# Design review: a nanobody against a Bacillota protein arginine phosphatase

The target is the low molecular weight protein arginine phosphatase of a Bacillota bacterium.

Target sequence: MRKILMVCTGNTCRSAMAAALFKKYAAERQIEVMVDSAGLHAFGSEPASPQAQTVMQEHGIDLSGHRSKQVDFDLLDQYDLILTMTQDHKRYILNLRPDLANKVFLIKEFAYQERQETNPLNEKMNKADSDVSDPFGQSVAVYHRTATELLQAIEAILDAWQ

Starting nanobody, numbered sequentially and not by an antibody scheme: QVQLVESGGGLVQPRGSLRLSCAASGFTLFPASMSWYRQAPGKEREMVSTIRSGGKRINYSDSVKGRFTISRDNAKNTVYLHMNSLKPEDTAVYYCNAKSFSLNPWGQGTQVTVSS

The two are predicted to dock like this:
Amino acid sequence: MRKILMVCTGNTCRSAMAAALFKKYAAERQIEVMVDSAGLHAFGSEPASPQAQTVMQEHGIDLSGHRSKQVDFDLLDQYDLILTMTQDHKRYILNLRPDLANKVFLIKEFAYQERQETNPLNEKMNKADSDVSDPFGQSVAVYHRTATELLQAIEAILDAWQ
Amino acid sequence: QVQLVESGGGLVQPRGSLRLSCAASGFTLFPASMSWYRQAPGKEREMVSTIRSGGKRINYSDSVKGRFTISRDNAKNTVYLHMNSLKPEDTAVYYCNAKSFSLNPWGQGTQVTVSS
């Protein structure tokens, strides 16, 4: 069973939604995973934002039990794959744990790689499209767009694993 | 220390078969995409085959499609290339590569020679 960690800054928006979406759609595909989430600068034990809870409920997900937590860098070894929302998140982790270089990816770049029909030398994703923008403090409509972006990446990964 | 080591190369007659192995140490194959490349004397290194992290999505170059089969064994931390119906044009050094966006190690290569 693959163990996956979703990472954003506060663990109340992007990574909370990503973990919930990944769990749901993996289960629908009968793919066994353990999915967790954490933040690089989380205040700890905060609920998911109201907008994240609203959007996830539209996907049939009750996120009301989510509580934010700080990444524990000493415990990252337990995960087989660590998916970050932005390039800065990935760089932050790898500055402190360079030994994890083989399992830390930007979620959209990992999805792009899993989708590729060929693997030519030096193939790269467009950097302008690589980050999942922070919806914090914005409307439910922005959270819908964020959830759509996350789900597109998640479906590409899960389809490659079927 | 992160390392890939290829083995199983050698001299073989046309229409023969070989199985190459690529053993990884210092990291686990998942979640890396794994590839075989080859380089003939005087030519650029070219992709032969790629296998994605889940072991289900596979690509082959047109020159080897139908003759070569890539697979991965997570329990042995090893990738294989089974080569059938070998031709003199397949003569090359074969390299294993792990592609992750943070880590892209290469092996030292194993020589395959198909003599006429």
């Amino acid at each position: 069973m693959r163990k996956i960690l979703m990472v954003c800054t506060g663990n109340t928006c992007r990574s909370a939604m990503a973990a919930a979406l990944f769990k749901k759609y993996a289960a629908e595909r009968q793919i066994e995973v353990m999915v967790d989430s954490a933040g690089l600068h989380a205040f700890g034990s905060e609920p998911a934002s109201p907008q994240a809870q609203t959007v996830m409920q539209e996907h049939g997900i009750d996120l009301s039990g989510h509580r934010s937590k700080q990444v524990d860098f000493d415990l990252l070894d337990q995960y087989d794959l660590i998916l970050t929302m932005t390039q800065d998140h990935k760089r932050y982790i790898l500055n402190l744990r360079p030994d994890l270089a083989n399992k830390v990816f930007l979620i959209k770049e990992f999805a792009y790689q899993e989708r590729q029909e060929t693997n030519p030398l030096n193939e790269k994703m467009n950097k302008a499209d690589s980050d999942v923008s922070d919806p914090f403090g914005q409307s439910v409509a922005v959270y819908h767009r964020t959830a759509t972006e996350l789900l597109q990446a998640i479906e590409a990964i899960l389809d490659a694993w079927q | 220390q992160v390392q890939l080591v290829e083995s199983g190369g050698g001299l073989v007659q046309p229409r023969g078969s070989l199985r190459l192995s690529c053993a990884a140490s210092g990291f686990t194959l998942f979640p890396a995409s794994m590839s075989w490349y080859r380089q003939a004397p005087g030519k650029e290194r070219e992709m032969v085959s790629t296998i994605r992290s889940g072991g289900k999505r596979i690509n082959y170059s047109d020159s080897v499609k139908g003759r070569f089969t890539i697979s991965r064994d997570n329990a042995k931390n090893t990738v294989y290339l089974h080569m059938n119906s070998l031709k003199p044009e397949d003569t090359a050094v074969y390299y294993c590569n792990a592609k992750s966006f943070s880590l892209n190690p290469w092996g030292q290569g194993t020589q395959v020679t198909v003599s006429s």

All structures and mutational effects described here are computed, not measured.

1. With K99→N in the binder's CDR3, predicted binding comes out stronger than for the starting design. Lysine and asparagine both hydrogen-bond to target Q113 through their backbone, and the mutant loses the contact between binder L103 and target N102, so the contacts do not explain the gain. This mutant becomes the parent, the design on which further mutations are made.

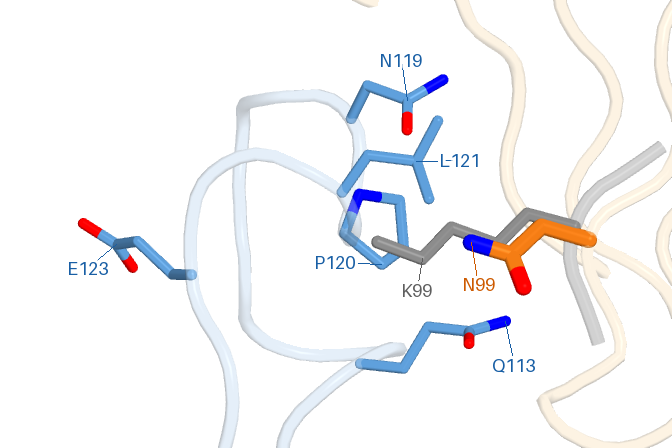
K99→N, with the old side chain in gray, the new one in orange, and target Q113, N119, P120, L121 and E123 in blue. Here and below, any dashes link polar atoms that lie close in one sampled model; a bond that most other predictions lack is treated as absent in the text.

2. S102→V is predicted to strongly disfavor complex formation. The parent's serine, in CDR3, hydrogen-bonds to target K90 and rests against target A101, whereas the mutant cannot be placed reliably on the target. Valine has no hydroxyl to offer the lysine, which may account for the loss. The parent keeps serine.

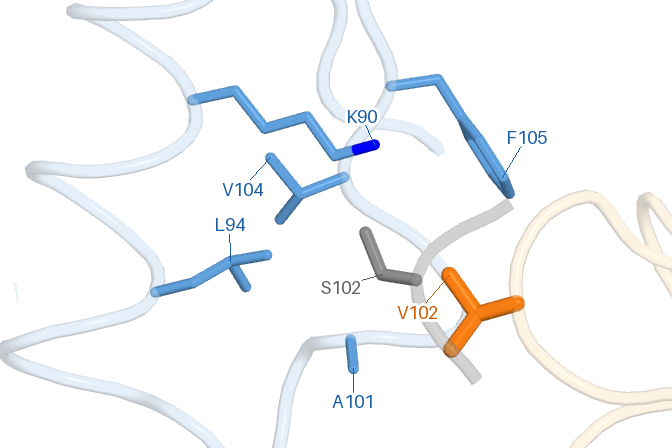
S102→V beside target K90, L94, A101, V104 and F105.

3. The mutation F30→W leaves the binder's modelled hold on the target much looser. In the parent, this CDR1 phenylalanine lies against target R2, D80 and W161. Tryptophan yields no convincing complex, perhaps because its larger ring system does not fit among them, and it is not kept.

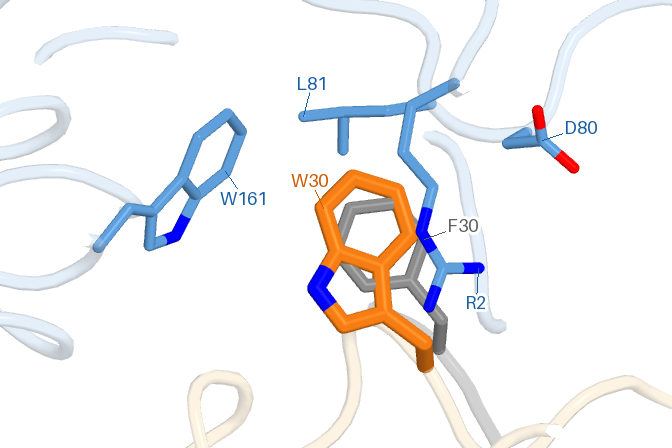
F30→W among target R2, D80, L81 and W161.

4. P31→W + S100→V is expected to make the nanobody a far looser binder than the parent. Binder P31, in CDR1, nestles against target L81, K103, F105 and F110, and binder S100, in CDR3, also touches F105. The mutant has no dependable binding geometry. A bulky tryptophan could crowd the proline's site, but its effect cannot be separated from the valine's, and both are dropped.

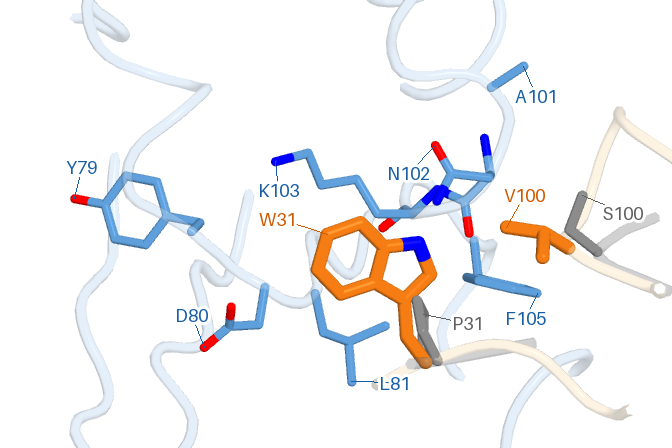
P31→W + S100→V laid onto the parent's pose, near target D80, L81, K103 and F105.

5. Swapped into the parent, F30→H severely impairs predicted binding. No well-defined complex emerges to replace the packing on target R2, D80 and W161. Histidine is aromatic but smaller and more polar than phenylalanine, so together with the tryptophan result this suggests that a ring alone is not enough. F30 stays.

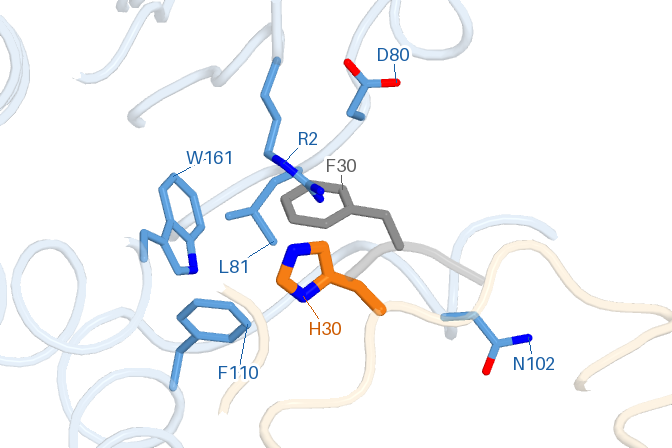
F30→H with target R2, D80, L81, F110 and W161.

6. With S102→N, the modelled complex seems more tightly bound. Asparagine preserves the hydrogen bond to target K90 and the packing on A101, and adds hydrogen bonds to the target backbone at A101 and V104. Its amide reaches farther than a hydroxyl and has separate donor and acceptor groups, which probably lets it engage the lysine and the main chain together. This mutant is the new parent.

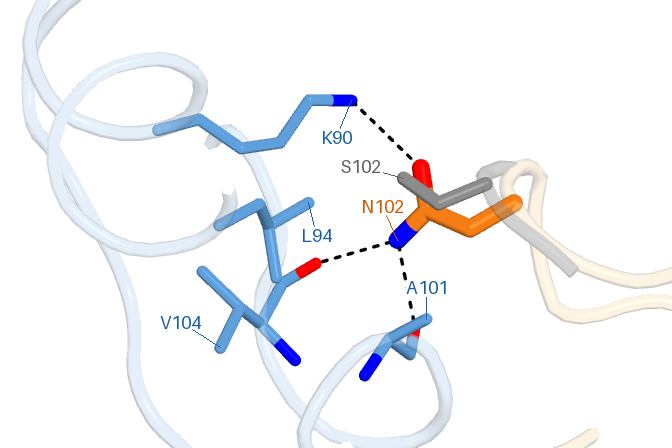
S102→N beside target K90, L94, A101 and V104.

7. With S100→T + L103→I in CDR3, computed binding comes out stronger than for the parent. Threonine keeps the contact with target F105 and also reaches target N102, which isoleucine touches just as leucine does in the parent. Elsewhere, binder S53 gains a hydrogen bond from its backbone to target E114, binder N99 meets target P120, and binder N102 settles against target K90. Binder S33 and N99 lose their hydrogen bonds to target Q113, and binder K56 leaves target Q162. The β-branched side chains may seat the loop better, though neither can be credited alone. Both are carried forward.

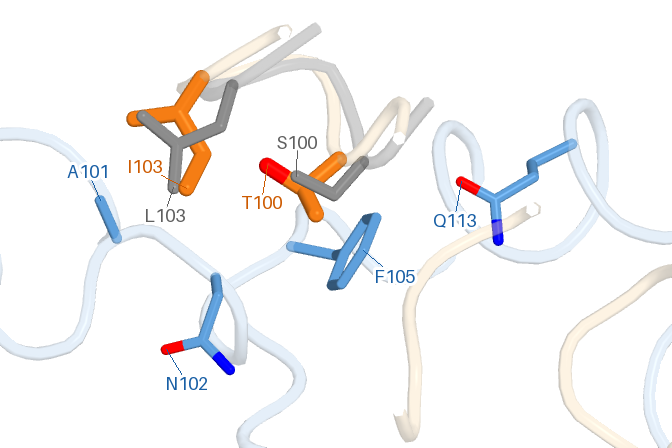
S100→T + L103→I with target A101, N102, F105 and Q113.

8. N99→S is predicted to work heavily against complex formation. Serine trades the packing on target P120 for a hydrogen bond to target N119, and binder N104 picks up target L121. In CDR1, however, P31 loses target L81 and F110, and S33 loses target Q113. The new contacts apparently do not repay the lost packing, and the parent retains N99.

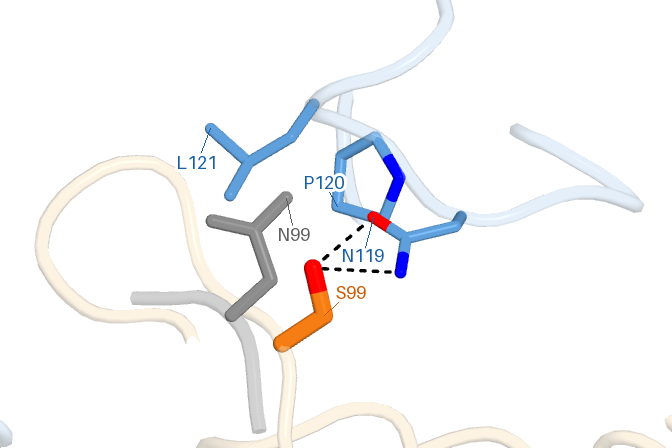
N99→S next to target N119, P120 and L121.

9. The binder mutation N102→L makes the predicted hold on the target far looser. The parent's asparagine lies against target K90, L94 and A101 while hydrogen-bonding to K90 and the backbone of A101 and V104. Leucine is similar in size, but its side chain cannot form these bonds, and the mutant finds no reliable placement. As with valine, lost polarity is the likely cause, and asparagine stays.

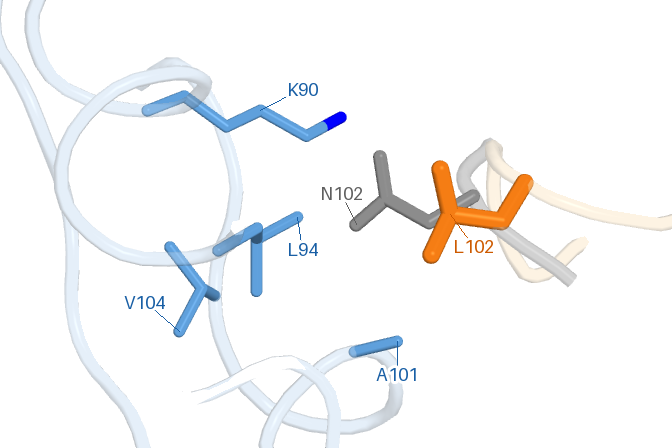
N102→L beside target K90, L94, A101 and V104.

10. N99→K + N102→S is expected to give a much looser binder than the parent. These reversions restore the starting residues while keeping T100 and I103, and the bound arrangement becomes uncertain. Removing the asparagines that contact target P120 and the backbone of target A101 and V104 plausibly undoes the gains of mutants 1 and 6, though each one's share is unknown. The parent is unchanged.

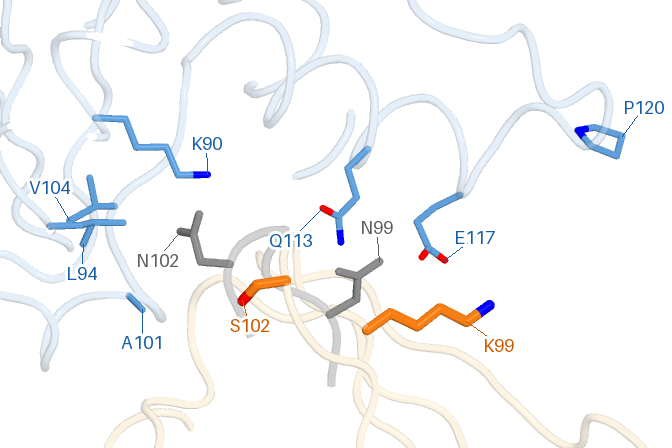
N99→K + N102→S with target K90, A101, V104, Q113 and P120.

11. Introduced into the parent, N97→D sharply impairs computed binding. This CDR3 asparagine only grazes target L121, and aspartate makes no consistent contact. Binder Y37 loses its hydrogen bond to target N119, binder F101 loses target E109, and binder N99 exchanges target P120 for a hydrogen bond to target Q113. The effect looks indirect, with the new charge perhaps unsettling the base of the loop. The mutation is discarded.

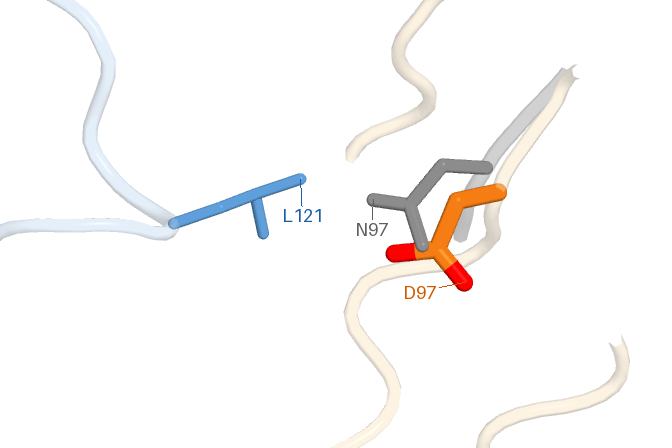
N97→D near target L121.

12. With F30→L, the predicted complex seems far more loosely bound. Leucine is hydrophobic but lacks the flat ring that meets target R2, D80 and W161, and the mutant has no trustworthy pose. Since tryptophan and histidine also fare badly, the site appears to need phenylalanine's combination of size, shape and nonpolar surface. The parent keeps it.

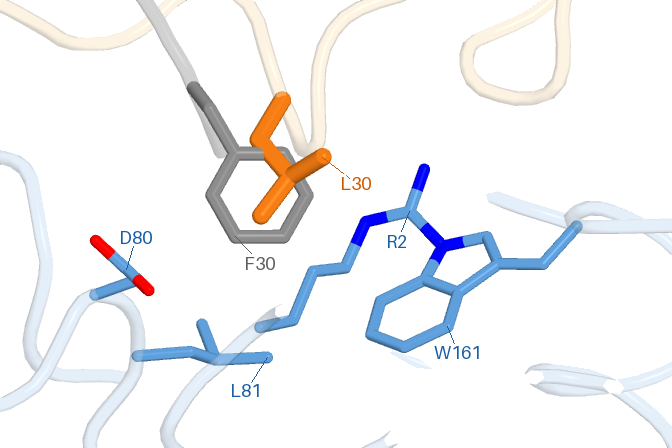
F30→L among target R2, D80, L81 and W161.

13. With R57→L + T100→Y, modelled binding comes out much weaker than for the parent. Binder R57, in CDR2, hydrogen-bonds to the backbone of target E114 and leans on A160, while binder T100 sits against target N102 and F105. No clear complex is predicted for the mutant. Leucine cannot supply the arginine's bond and tyrosine may be too large, so either or both could be responsible. Neither is kept.

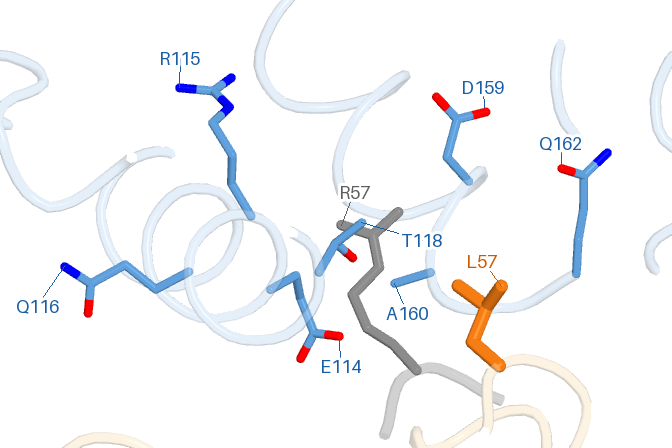
R57→L with target E114, R115, D159, A160 and Q162.

14. T28→S + R52→G is predicted to disfavor complex formation. In CDR1, serine keeps the hydrogen bond from its backbone to target N102 but lacks threonine's side-chain bond. In CDR2, glycine gives up arginine's hydrogen bonds to the target backbone at Q113, Q116 and T118, along with its packing on E114 and Q116. The bonds from binder Y37 to target N119 and from the binder S53 backbone to target E114 also go, as does binder N102's contact with target L94. The arginine looks like the larger loss, but no mutant isolates it. The parent stands.

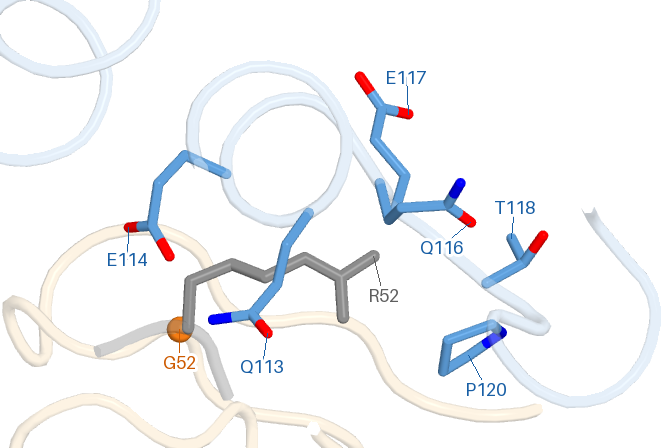
R52→G with target Q113, E114, Q116, E117 and T118.

15. The mutation F101→I loosens the binder's computed hold on the target. Isoleucine at this CDR3 position still meets target F105, E109 and Q113, but no longer reaches M125. Binder R57 gains a hydrogen bond to the backbone of target R115, and the binder N99 backbone gains one to target Q113. Against that, binder S33 and N99 lose their packing on target Q113 and P120 respectively, and the binder S53 backbone loses its bond to target E114. The longer ring probably fills the site better, and F101 is retained.

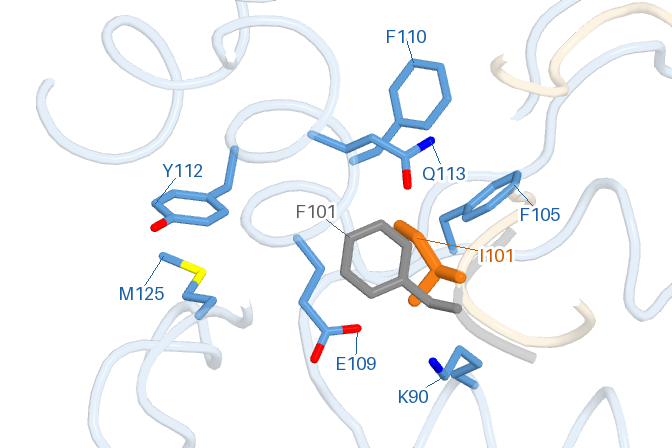
F101→I among target F105, E109, Y112, Q113 and M125.

16. P31→H + T100→V is expected to make the nanobody a far looser binder. In the parent, P31 fits against target L81, K103, F105 and F110 and hydrogen-bonds through its backbone to target Q113, while T100 touches target N102 and F105. The mutant cannot be positioned with confidence. Like mutant 4, it pairs a larger residue at 31 with valine at 100, so crowding at the proline's site and loss of the hydroxyl both remain possible explanations. Neither mutation is adopted.

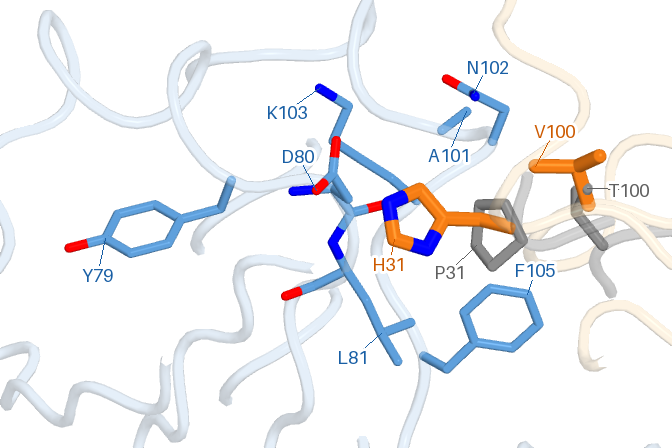
P31→H + T100→V laid onto the parent's pose, near target L81, N102, K103 and F105.

The best design overall is mutant 7, which carries K99→N + S100→T + S102→N + L103→I. Its interface is modelled with confidence, and it is predicted to bind far better than the starting nanobody.

Final sequence: QVQLVESGGGLVQPRGSLRLSCAASGFTLFPASMSWYRQAPGKEREMVSTIRSGGKRINYSDSVKGRFTISRDNAKNTVYLHMNSLKPEDTAVYYCNANTFNINPWGQGTQVTVSS

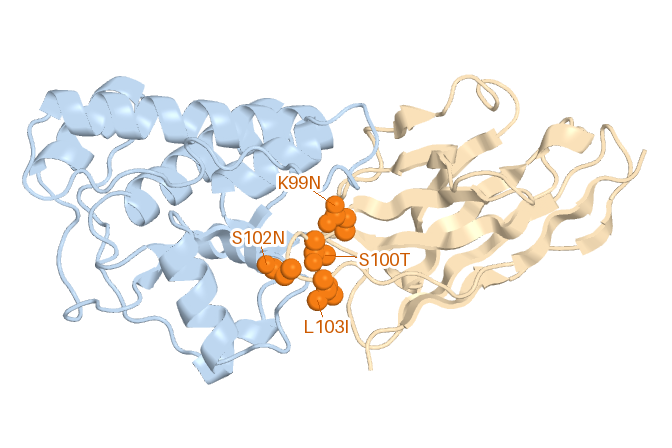
The final complex, with the target in pale blue, the binder in pale orange and the side chains that differ from the start as orange spheres.

Against this target, the predictions favor a CDR3 that surrounds an aromatic residue with compact, mostly polar ones. Binder position 102 does best with asparagine, whose amide can engage target K90 and the nearby backbone. Position 99 prefers asparagine to lysine or serine, and position 101 prefers phenylalanine, spanning target F105 to M125. Binder T100 and I103 are supported as a pair.

Outside CDR3, the predictions favor keeping binder F30 against target R2, D80 and W161. They also support the compact P31 against target L81, F105 and F110, and the long hydrogen-bond donors R52 and R57 along the target backbone, although these are varied only in double mutants. Binder S53, N59, Y37 and W106 also contact the target but are untested. The changes to avoid, as modelled, are a nonpolar side chain at binder position 102, a negative charge at 97, a larger, more polar or aliphatic residue at 30, a shorter aliphatic one at 101, and bulk at 31 combined with valine at 100.